The target is translation initiation factor 5A from Korarchaeum cryptofilum: MSVTRGSAGDLRKGSYVILDDEPCEVLEVSKSKPGKHGSAKVRVEARGIFDGARRSKIFPADALVEIPIVDKKTAQVINVYGNVVQLMDLETYETFELPLPEDPELASRLKSGIEVEYWESMGKRKIVRTRGGV

The starting binder is a nanobody, numbered sequentially along its chain: EVQLVESGGGLVQPGGSLTLSCAASGSTFSSLTLAWYRQAPGKKRELVAGITPFGTIRYMDSVKGRFTISRDNAKNSVYLQMNSLRAEDTAVYYCTAMDFPGGPGGVKQYWGQGTLVTVSS

Co-folded model of the target and the binder:
Amino acid sequence: MSVTRGSAGDLRKGSYVILDDEPCEVLEVSKSKPGKHGSAKVRVEARGIFDGARRSKIFPADALVEIPIVDKKTAQVINVYGNVVQLMDLETYETFELPLPEDPELASRLKSGIEVEYWESMGKRKIVRTRGGV
Amino acid sequence: EVQLVESGGGLVQPGGSLTLSCAASGSTFSSLTLAWYRQAPGKKRELVAGITPFGTIRYMDSVKGRFTISRDNAKNSVYLQMNSLRAEDTAVYYCTAMDFPGGPGGVKQYWGQGTLVTVSS
Repeated sequence: MSVTRGSAGDLRKGSYVILDDEPCEVLEVSKSKPGKHGSAKVRVEARGIFDGARRSKIFPADALVEIPIVDKKTAQVINVYGNVVQLMDLETYETFELPLPEDPELASRLKSGIEVEYWESMGKRKIVRTRGGV
Repeated sequence: EVQLVESGGGLVQPGGSLTLSCAASGSTFSSLTLAWYRQAPGKKRELVAGITPFGTIRYMDSVKGRFTISRDNAKNSVYLQMNSLRAEDTAVYYCTAMDFPGGPGGVKQYWGQGTLVTVSS
């Protein structure tokens, strides 16, 4: 896993940014300009990919921010039992387990045999959606 | 409760082609994830190709463009077409099927007996 750096002014809805040591997805960016002399600021609203917490930060537009690498992968669901989903990665065919998603609509779609997209960043993994005809 | 019977291995010259077949009996074939693994002497068993019930296909890098996995659900069979064979492809090739029935125990995985492919001048 790794991070890169970018300018806060380049952040847009759907961008990724590390805030408070969490990889986050940007929900909204709004500009705040205190005057004509051009020291623009950006207000970034984002949600933690893995912890789900909303964050609001204000940066100078030229400030450097850390950009996480977010890997988007595919797995097949082996089993769902209790609050655990057992998965097989479809690149390596190795098995692993994740917590049942908190989103009840997503959780209700998880059944043995279906395929899912999961994200991996900074040593953390999360099921984000089902794939195919489910 | 799935039985797998492989065929099609043999001796072939470099640059040649072989088709491996694996016939399954028992459980519902169309719900299985199917794969070919191989093991050369002194090496670890490695995933060669896989295909899911939804048609998601995976190849190891060294065989991309040369090997094709396919399944025929009507014949309960999975195939590996191997073209442009090289000496490094020499191995015992194993068909495997993975069933995801749910409940305790997770995946049920079944293996064939293996079929030897030798690529040699």

All structures and binding effects here are model predictions, so experiments might tell a different story.

With Thr56Gln in its CDR2, does the nanobody bind better or worse than the starting design? Worse; predicted binding drops. Thr56 hydrogen-bonds to the target's Glu115, whereas the longer glutamine rests against the target's Leu90. The pose shifts and the binder's Thr52 also loses its bond to Glu115, suggesting that the short hydroxyl side chain suits this polar spot better.

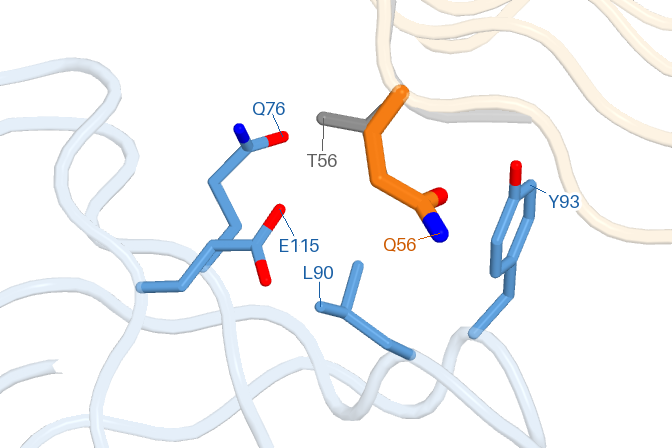
Thr56Gln with the old binder laid onto the new pose, showing the old side chain in gray, the new in orange, and target Gln76, Leu90, Tyr93 and Glu115 in blue. The close-ups each come from a single predicted structure, whose polar contacts are dashed; only those that persist from model to model count as bonds in the text.

Does Gly50Val, also in CDR2, favor or disfavor binding? It is predicted to disfavor it. Valine presses against the target's Tyr93, which glycine only grazes. But the binder's Thr33 comes off that ring, and its Arg58 loses a salt bridge and hydrogen bond to the target's Glu91. The new packing seems not to repay the disturbance.

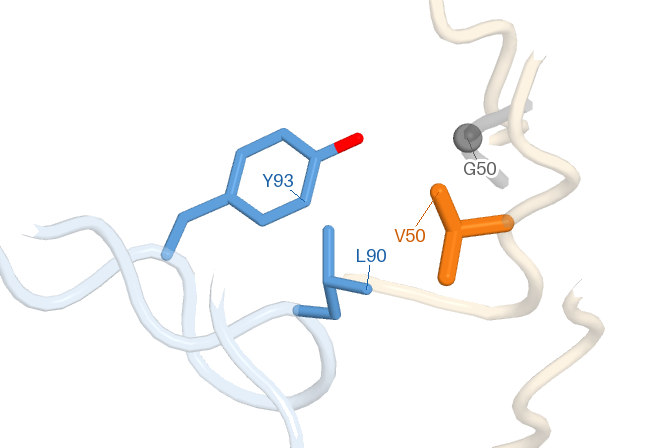
Gly50Val beside the target's Leu90 and Tyr93.

Is binding lost with Thr52Asp in CDR2? Yes, predicted binding declines sharply. Thr52 lies against the target's Leu90 and Glu115 and hydrogen-bonds to the latter. Aspartate would put a negative charge beside that glutamate, so repulsion is plausible, though the mutant cannot be placed reliably enough to check.

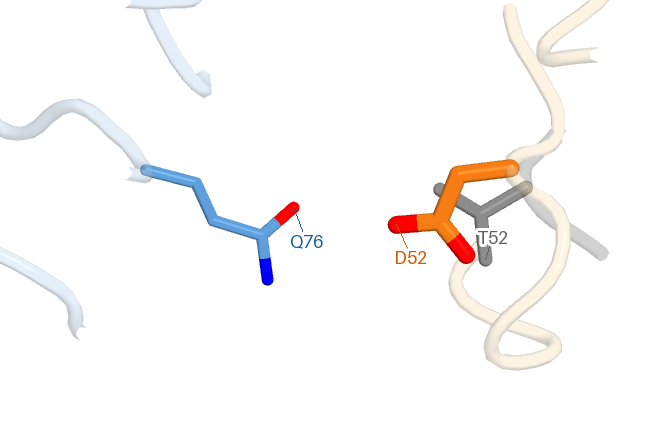
Thr52Asp near the target's Gln76, with the old binder laid onto the new pose.

Following Gly103His in CDR3, how does the binder compare with the incumbent, the best design so far? It is predicted to bind far worse. The backbone of Gly103 hydrogen-bonds to the target's Asn79. With histidine, no trustworthy pose emerges, leaving no new contacts to explain the drop.

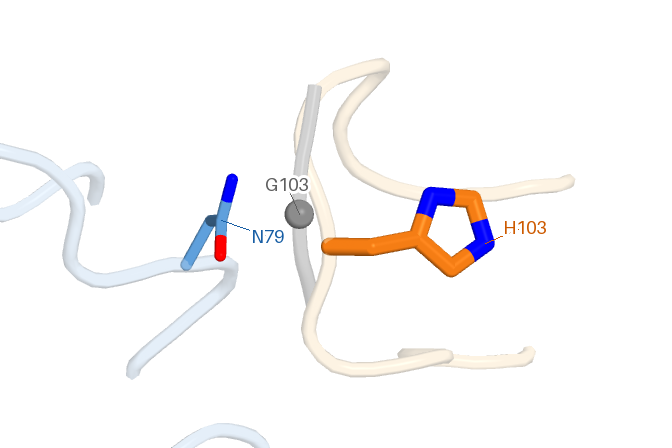
Gly103His beside the target's Asn79.

Where does the CDR1 mutant Thr33Asn stand relative to the incumbent? Far behind in predicted binding. Thr33 hydrogen-bonds to the target's Gln76 and leans on its Tyr93, while asparagine meets its Met88 instead. The pose shifts, taking the binder's Thr52 away from the target's Leu90 and Glu115. A polar amide may be a poor match for the greasy surface around Met88.

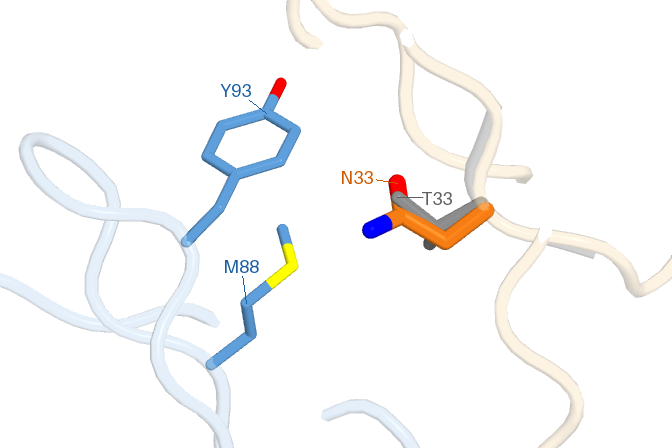
Thr33Asn near the target's Met88 and Tyr93, with the old binder laid onto the new pose.

Would a Pro104His mutant bind better or worse? Neither; the prediction is about the same. This CDR3 proline only brushes the target's Asn79, and histidine finds no lasting partner. Elsewhere, the binder's Thr56 gains contacts with the target's Leu90 and Arg131, while the binder's Asp61 nears the like-charged target Glu91. These effects may cancel, and the starting design remains the incumbent.

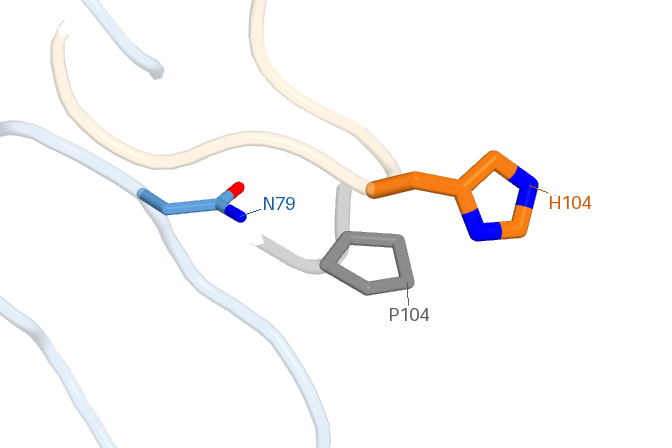
Pro104His beside the target's Asn79.

Does Gly103Arg in CDR3 help or hinder binding? It helps, by prediction, and the mutant becomes the incumbent. The backbone bond to the target's Asn79 goes, and arginine only skims the target's Tyr81 and Gln86. The binder shifts, however: Thr33 reaches target Met88, the Ile51 backbone bonds to target Tyr93, and Thr52 leaves target Glu115 to replace Thr33 as the partner of target Gln76. The gain may come from this reseating, though the contacts do not explain why histidine fares so differently.

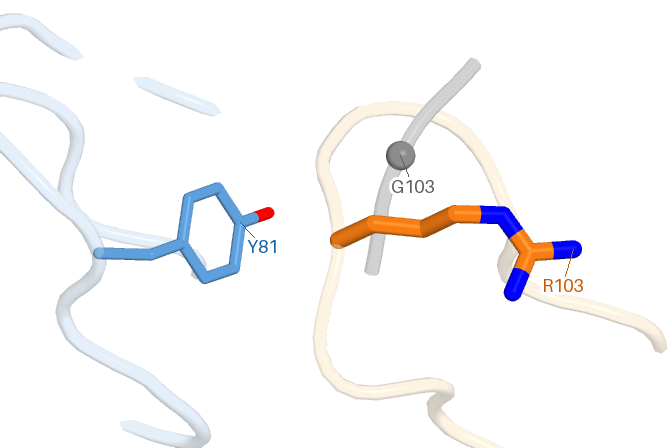
Gly103Arg near the target's Tyr81, with the old binder laid onto the new pose.

Is binding lost when Pro53Met is added in CDR2? No, a slight gain is predicted, and the mutation is carried forward with Gly103Arg. Proline has no consistent contact, whereas the long, flexible methionine reaches the target's Ile78, a natural hydrophobic partner. The binder's Arg58 also settles against the target's Tyr93, which may contribute.

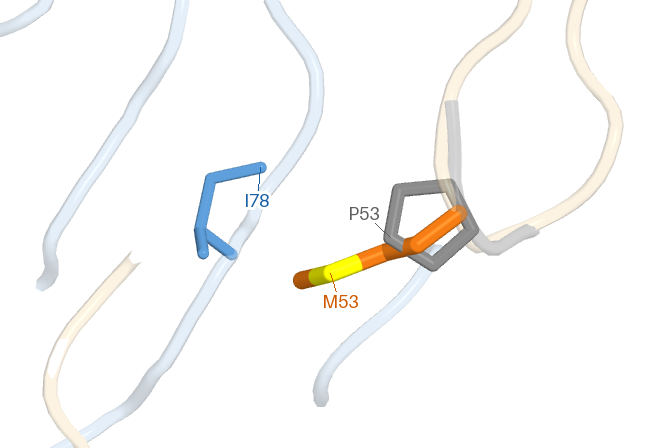
Pro53Met beside the target's Ile78.

After Arg103Tyr in CDR3, how does the binder compare? It is expected to bind comparably, so arginine stays. In the current incumbent, Arg103 makes a backbone hydrogen bond to the target's Tyr81. Tyrosine packs against that same residue instead, apparently an even trade.

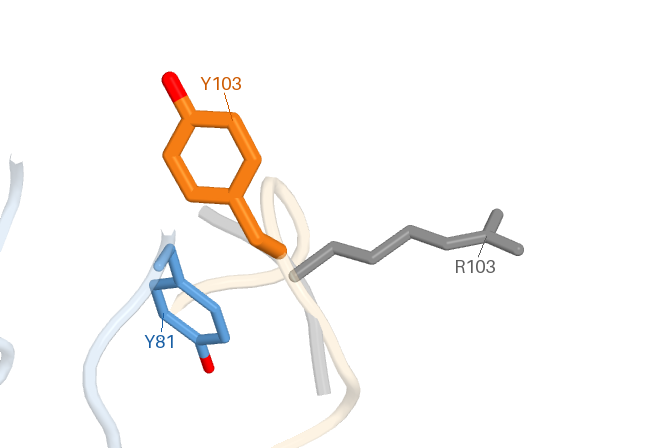
Arg103Tyr beside the target's Tyr81.

Where does Val107His, further along CDR3, leave predicted binding? Level with the incumbent, which is kept. Both side chains rest on the target's Thr95, suggesting that this contact tolerates different shapes and polarities. The binder's Met98 and Phe100 lose some packing while its framework Leu47 gains some, with little net effect.

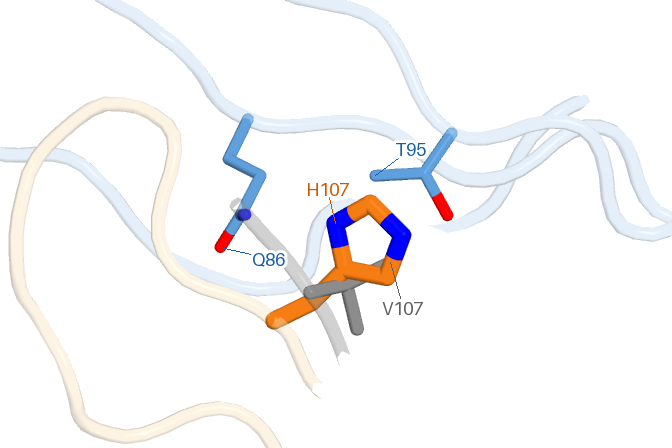
Val107His beside the target's Gln86 and Thr95.

Does the CDR3 mutant Phe100Thr bind better or worse than the incumbent? Much worse, according to the prediction. The phenylalanine ring spans the target's Ile78 and Thr95, on separate strands, while the small threonine reaches only Ile78. The binder's Thr56 also loses its bond to the target's Glu115. This position seems to need enough hydrophobic bulk to lie across the sheet.

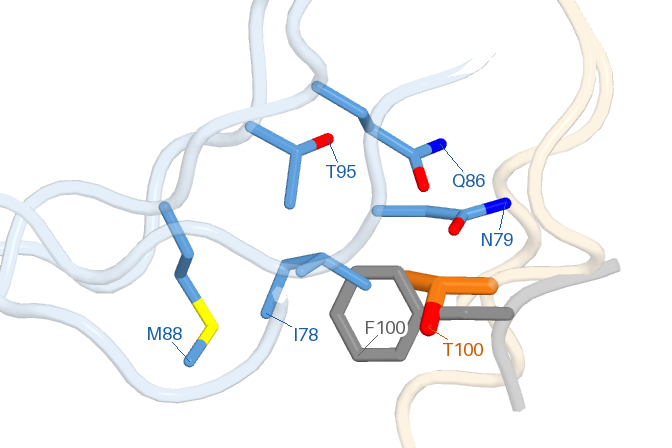
Phe100Thr among the target's Ile78, Asn79, Gln86, Met88 and Thr95.

Does Phe54Trp in CDR2 favor or disfavor binding? It is predicted to do neither, and phenylalanine stays. Both rings cover the target's Gln76, Ile78, Ser112 and Gly113, so the larger one recruits no new partner. The binder's neighboring Met53 loses touch with Ile78, hinting that extra bulk merely redistributes the packing.

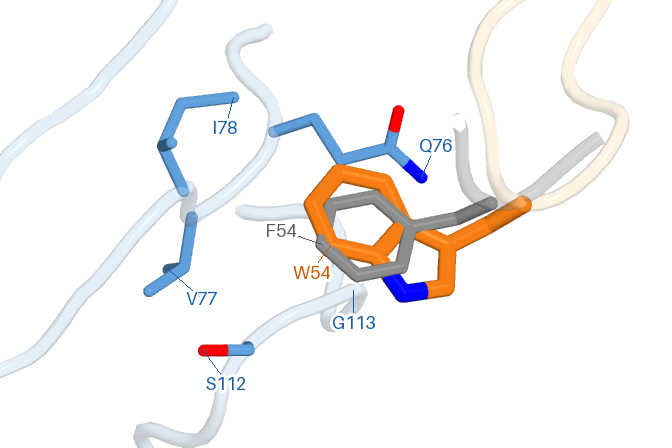
Phe54Trp among the target's Gln76, Val77, Ile78, Ser112 and Gly113.

Is binding lost with Gly50Phe in CDR2? No, predicted binding is preserved, though without a gain the mutation is not kept. Where glycine hardly reaches the target's Tyr93, the ring contacts Met88, Leu90 and Tyr93. Meanwhile the binder's Ile51, Thr56 and Arg58 lose hydrogen bonds to the target. As with valine in the earlier pose, filling this space appears to cost polar contacts nearby.

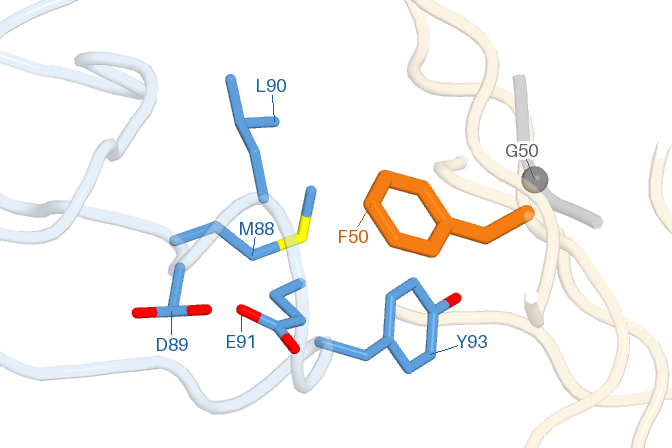
Gly50Phe among the target's Met88, Asp89, Leu90, Glu91 and Tyr93.

Following Phe54Glu in CDR2, how does the binder compare with the incumbent? It is predicted to bind far worse, and its placement on the target becomes uncertain. The mutation swaps the ring covering the patch around the target's Ile78 and Gly113 for a charge that is costly to bury. Since tryptophan is tolerated, a broad, largely nonpolar face is probably what matters.

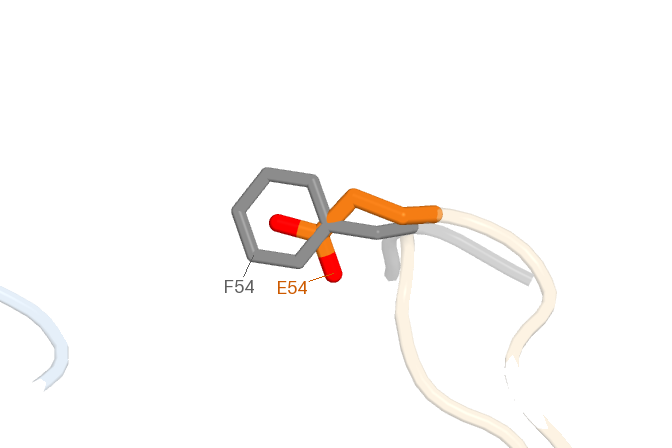
Phe54Glu with the old binder laid onto the new pose and no target residue close enough to draw.

Where does Pro104Ile in CDR3 stand? Level with the incumbent in predicted binding, so proline stays. Pro104 now sits against the target's Tyr81, while isoleucine makes only glancing contact with Tyr81 and Glu97. That packing evidently contributes little, in keeping with the earlier tolerance of histidine.

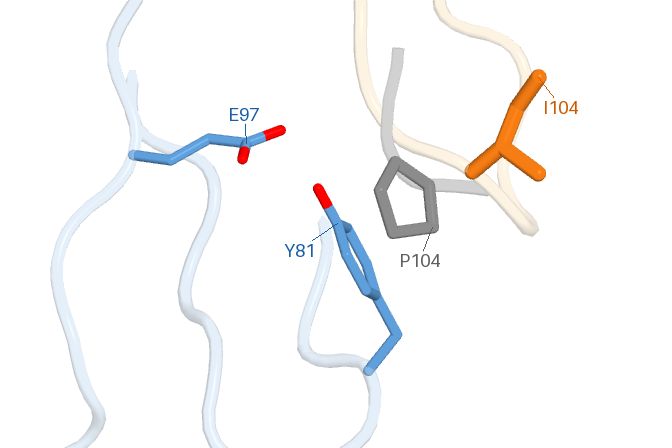
Pro104Ile beside the target's Tyr81 and Glu97.

Would the CDR1 mutant Ala35Val hold the target more or less tightly than the incumbent? Neither; computed binding is about the same, and alanine stays. Both residues touch the target's Tyr93, whose hydrogen bond to the binder's backbone moves from Ile51 to Gly50. Alanine seems already large enough for the job.

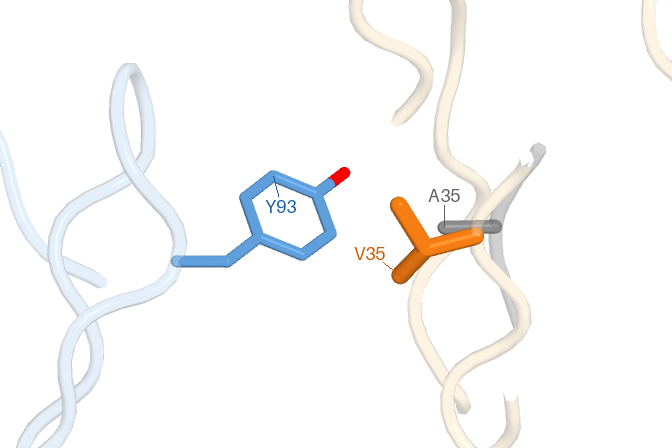
Ala35Val beside the target's Tyr93.

Does Arg58Met in CDR2 help or hinder binding? Neither, by prediction, so the incumbent holds. Methionine keeps arginine's packing against the target's Glu91 and Tyr93 but gives up the salt bridge and the hydrogen bond to Glu91's backbone. Those polar links may be worth little in this pose, as often happens when water competes for them.

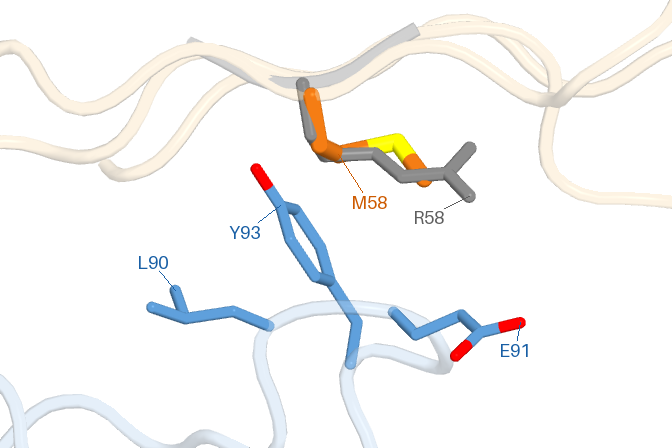
Arg58Met beside the target's Leu90, Glu91 and Tyr93.

Is binding lost with Thr33Val in CDR1? No, predicted binding improves, and the mutant becomes the incumbent. Both side chains lie against the target's Met88 and Tyr93, so the contacts alone do not explain the gain. But Thr33 gave up its bond to the target's Gln76 when the pose shifted. Valine keeps the shape and replaces the hydroxyl with a methyl, which probably suits these hydrophobic neighbors better. Asparagine's poor showing fits that reading.

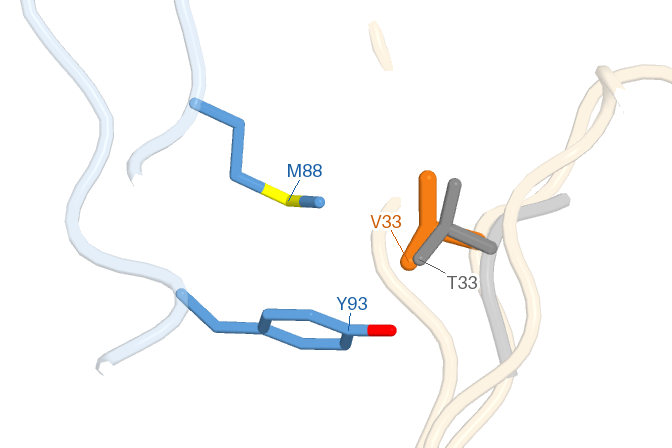
Thr33Val beside the target's Met88 and Tyr93.

The best design overall is Thr33Val + Pro53Met + Gly103Arg, predicted to bind far better than the start, with a confidently modeled interface: EVQLVESGGGLVQPGGSLTLSCAASGSTFSSLVLAWYRQAPGKKRELVAGITMFGTIRYMDSVKGRFTISRDNAKNSVYLQMNSLRAEDTAVYYCTAMDFPGRPGGVKQYWGQGTLVTVSS

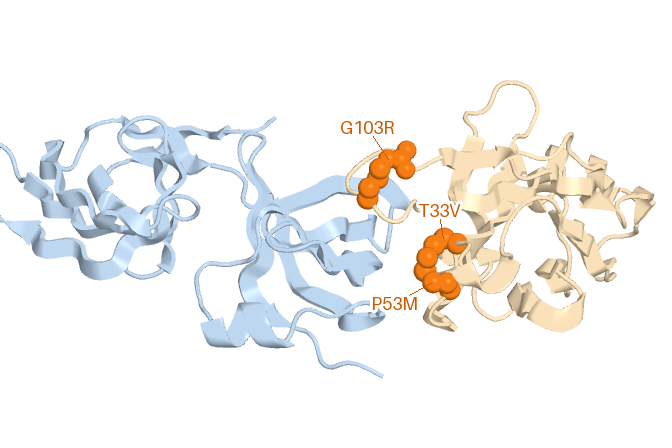
The whole final complex, with the target in pale blue, the binder in pale orange and the side chains that differ from the start as orange spheres.

What does this target want from a binder? The predictions favor hydrophobic cover for the strands bearing its Ile78, Met88, Tyr93 and Thr95. On the binder, that means an aromatic ring at 54, a large nonpolar side chain such as phenylalanine at 100, a compact valine at 33 and, for a slight benefit, methionine at 53. They also favor keeping the short threonines at 52 and 56, which hydrogen-bond to the polar patch formed by the target's Gln76 and Glu115. At binder position 103, arginine comes with a better predicted pose, and tyrosine can then stand in for it.

Binder positions 35, 58, 104 and 107 tolerate the mutations tried but gain nothing from them. The predictions argue against acidic side chains at 52 or 54, amides at 33 or 56, threonine at 100 and histidine at 103. Extra bulk at 50 is neutral at best, apparently because the added packing displaces contacts the binder already has.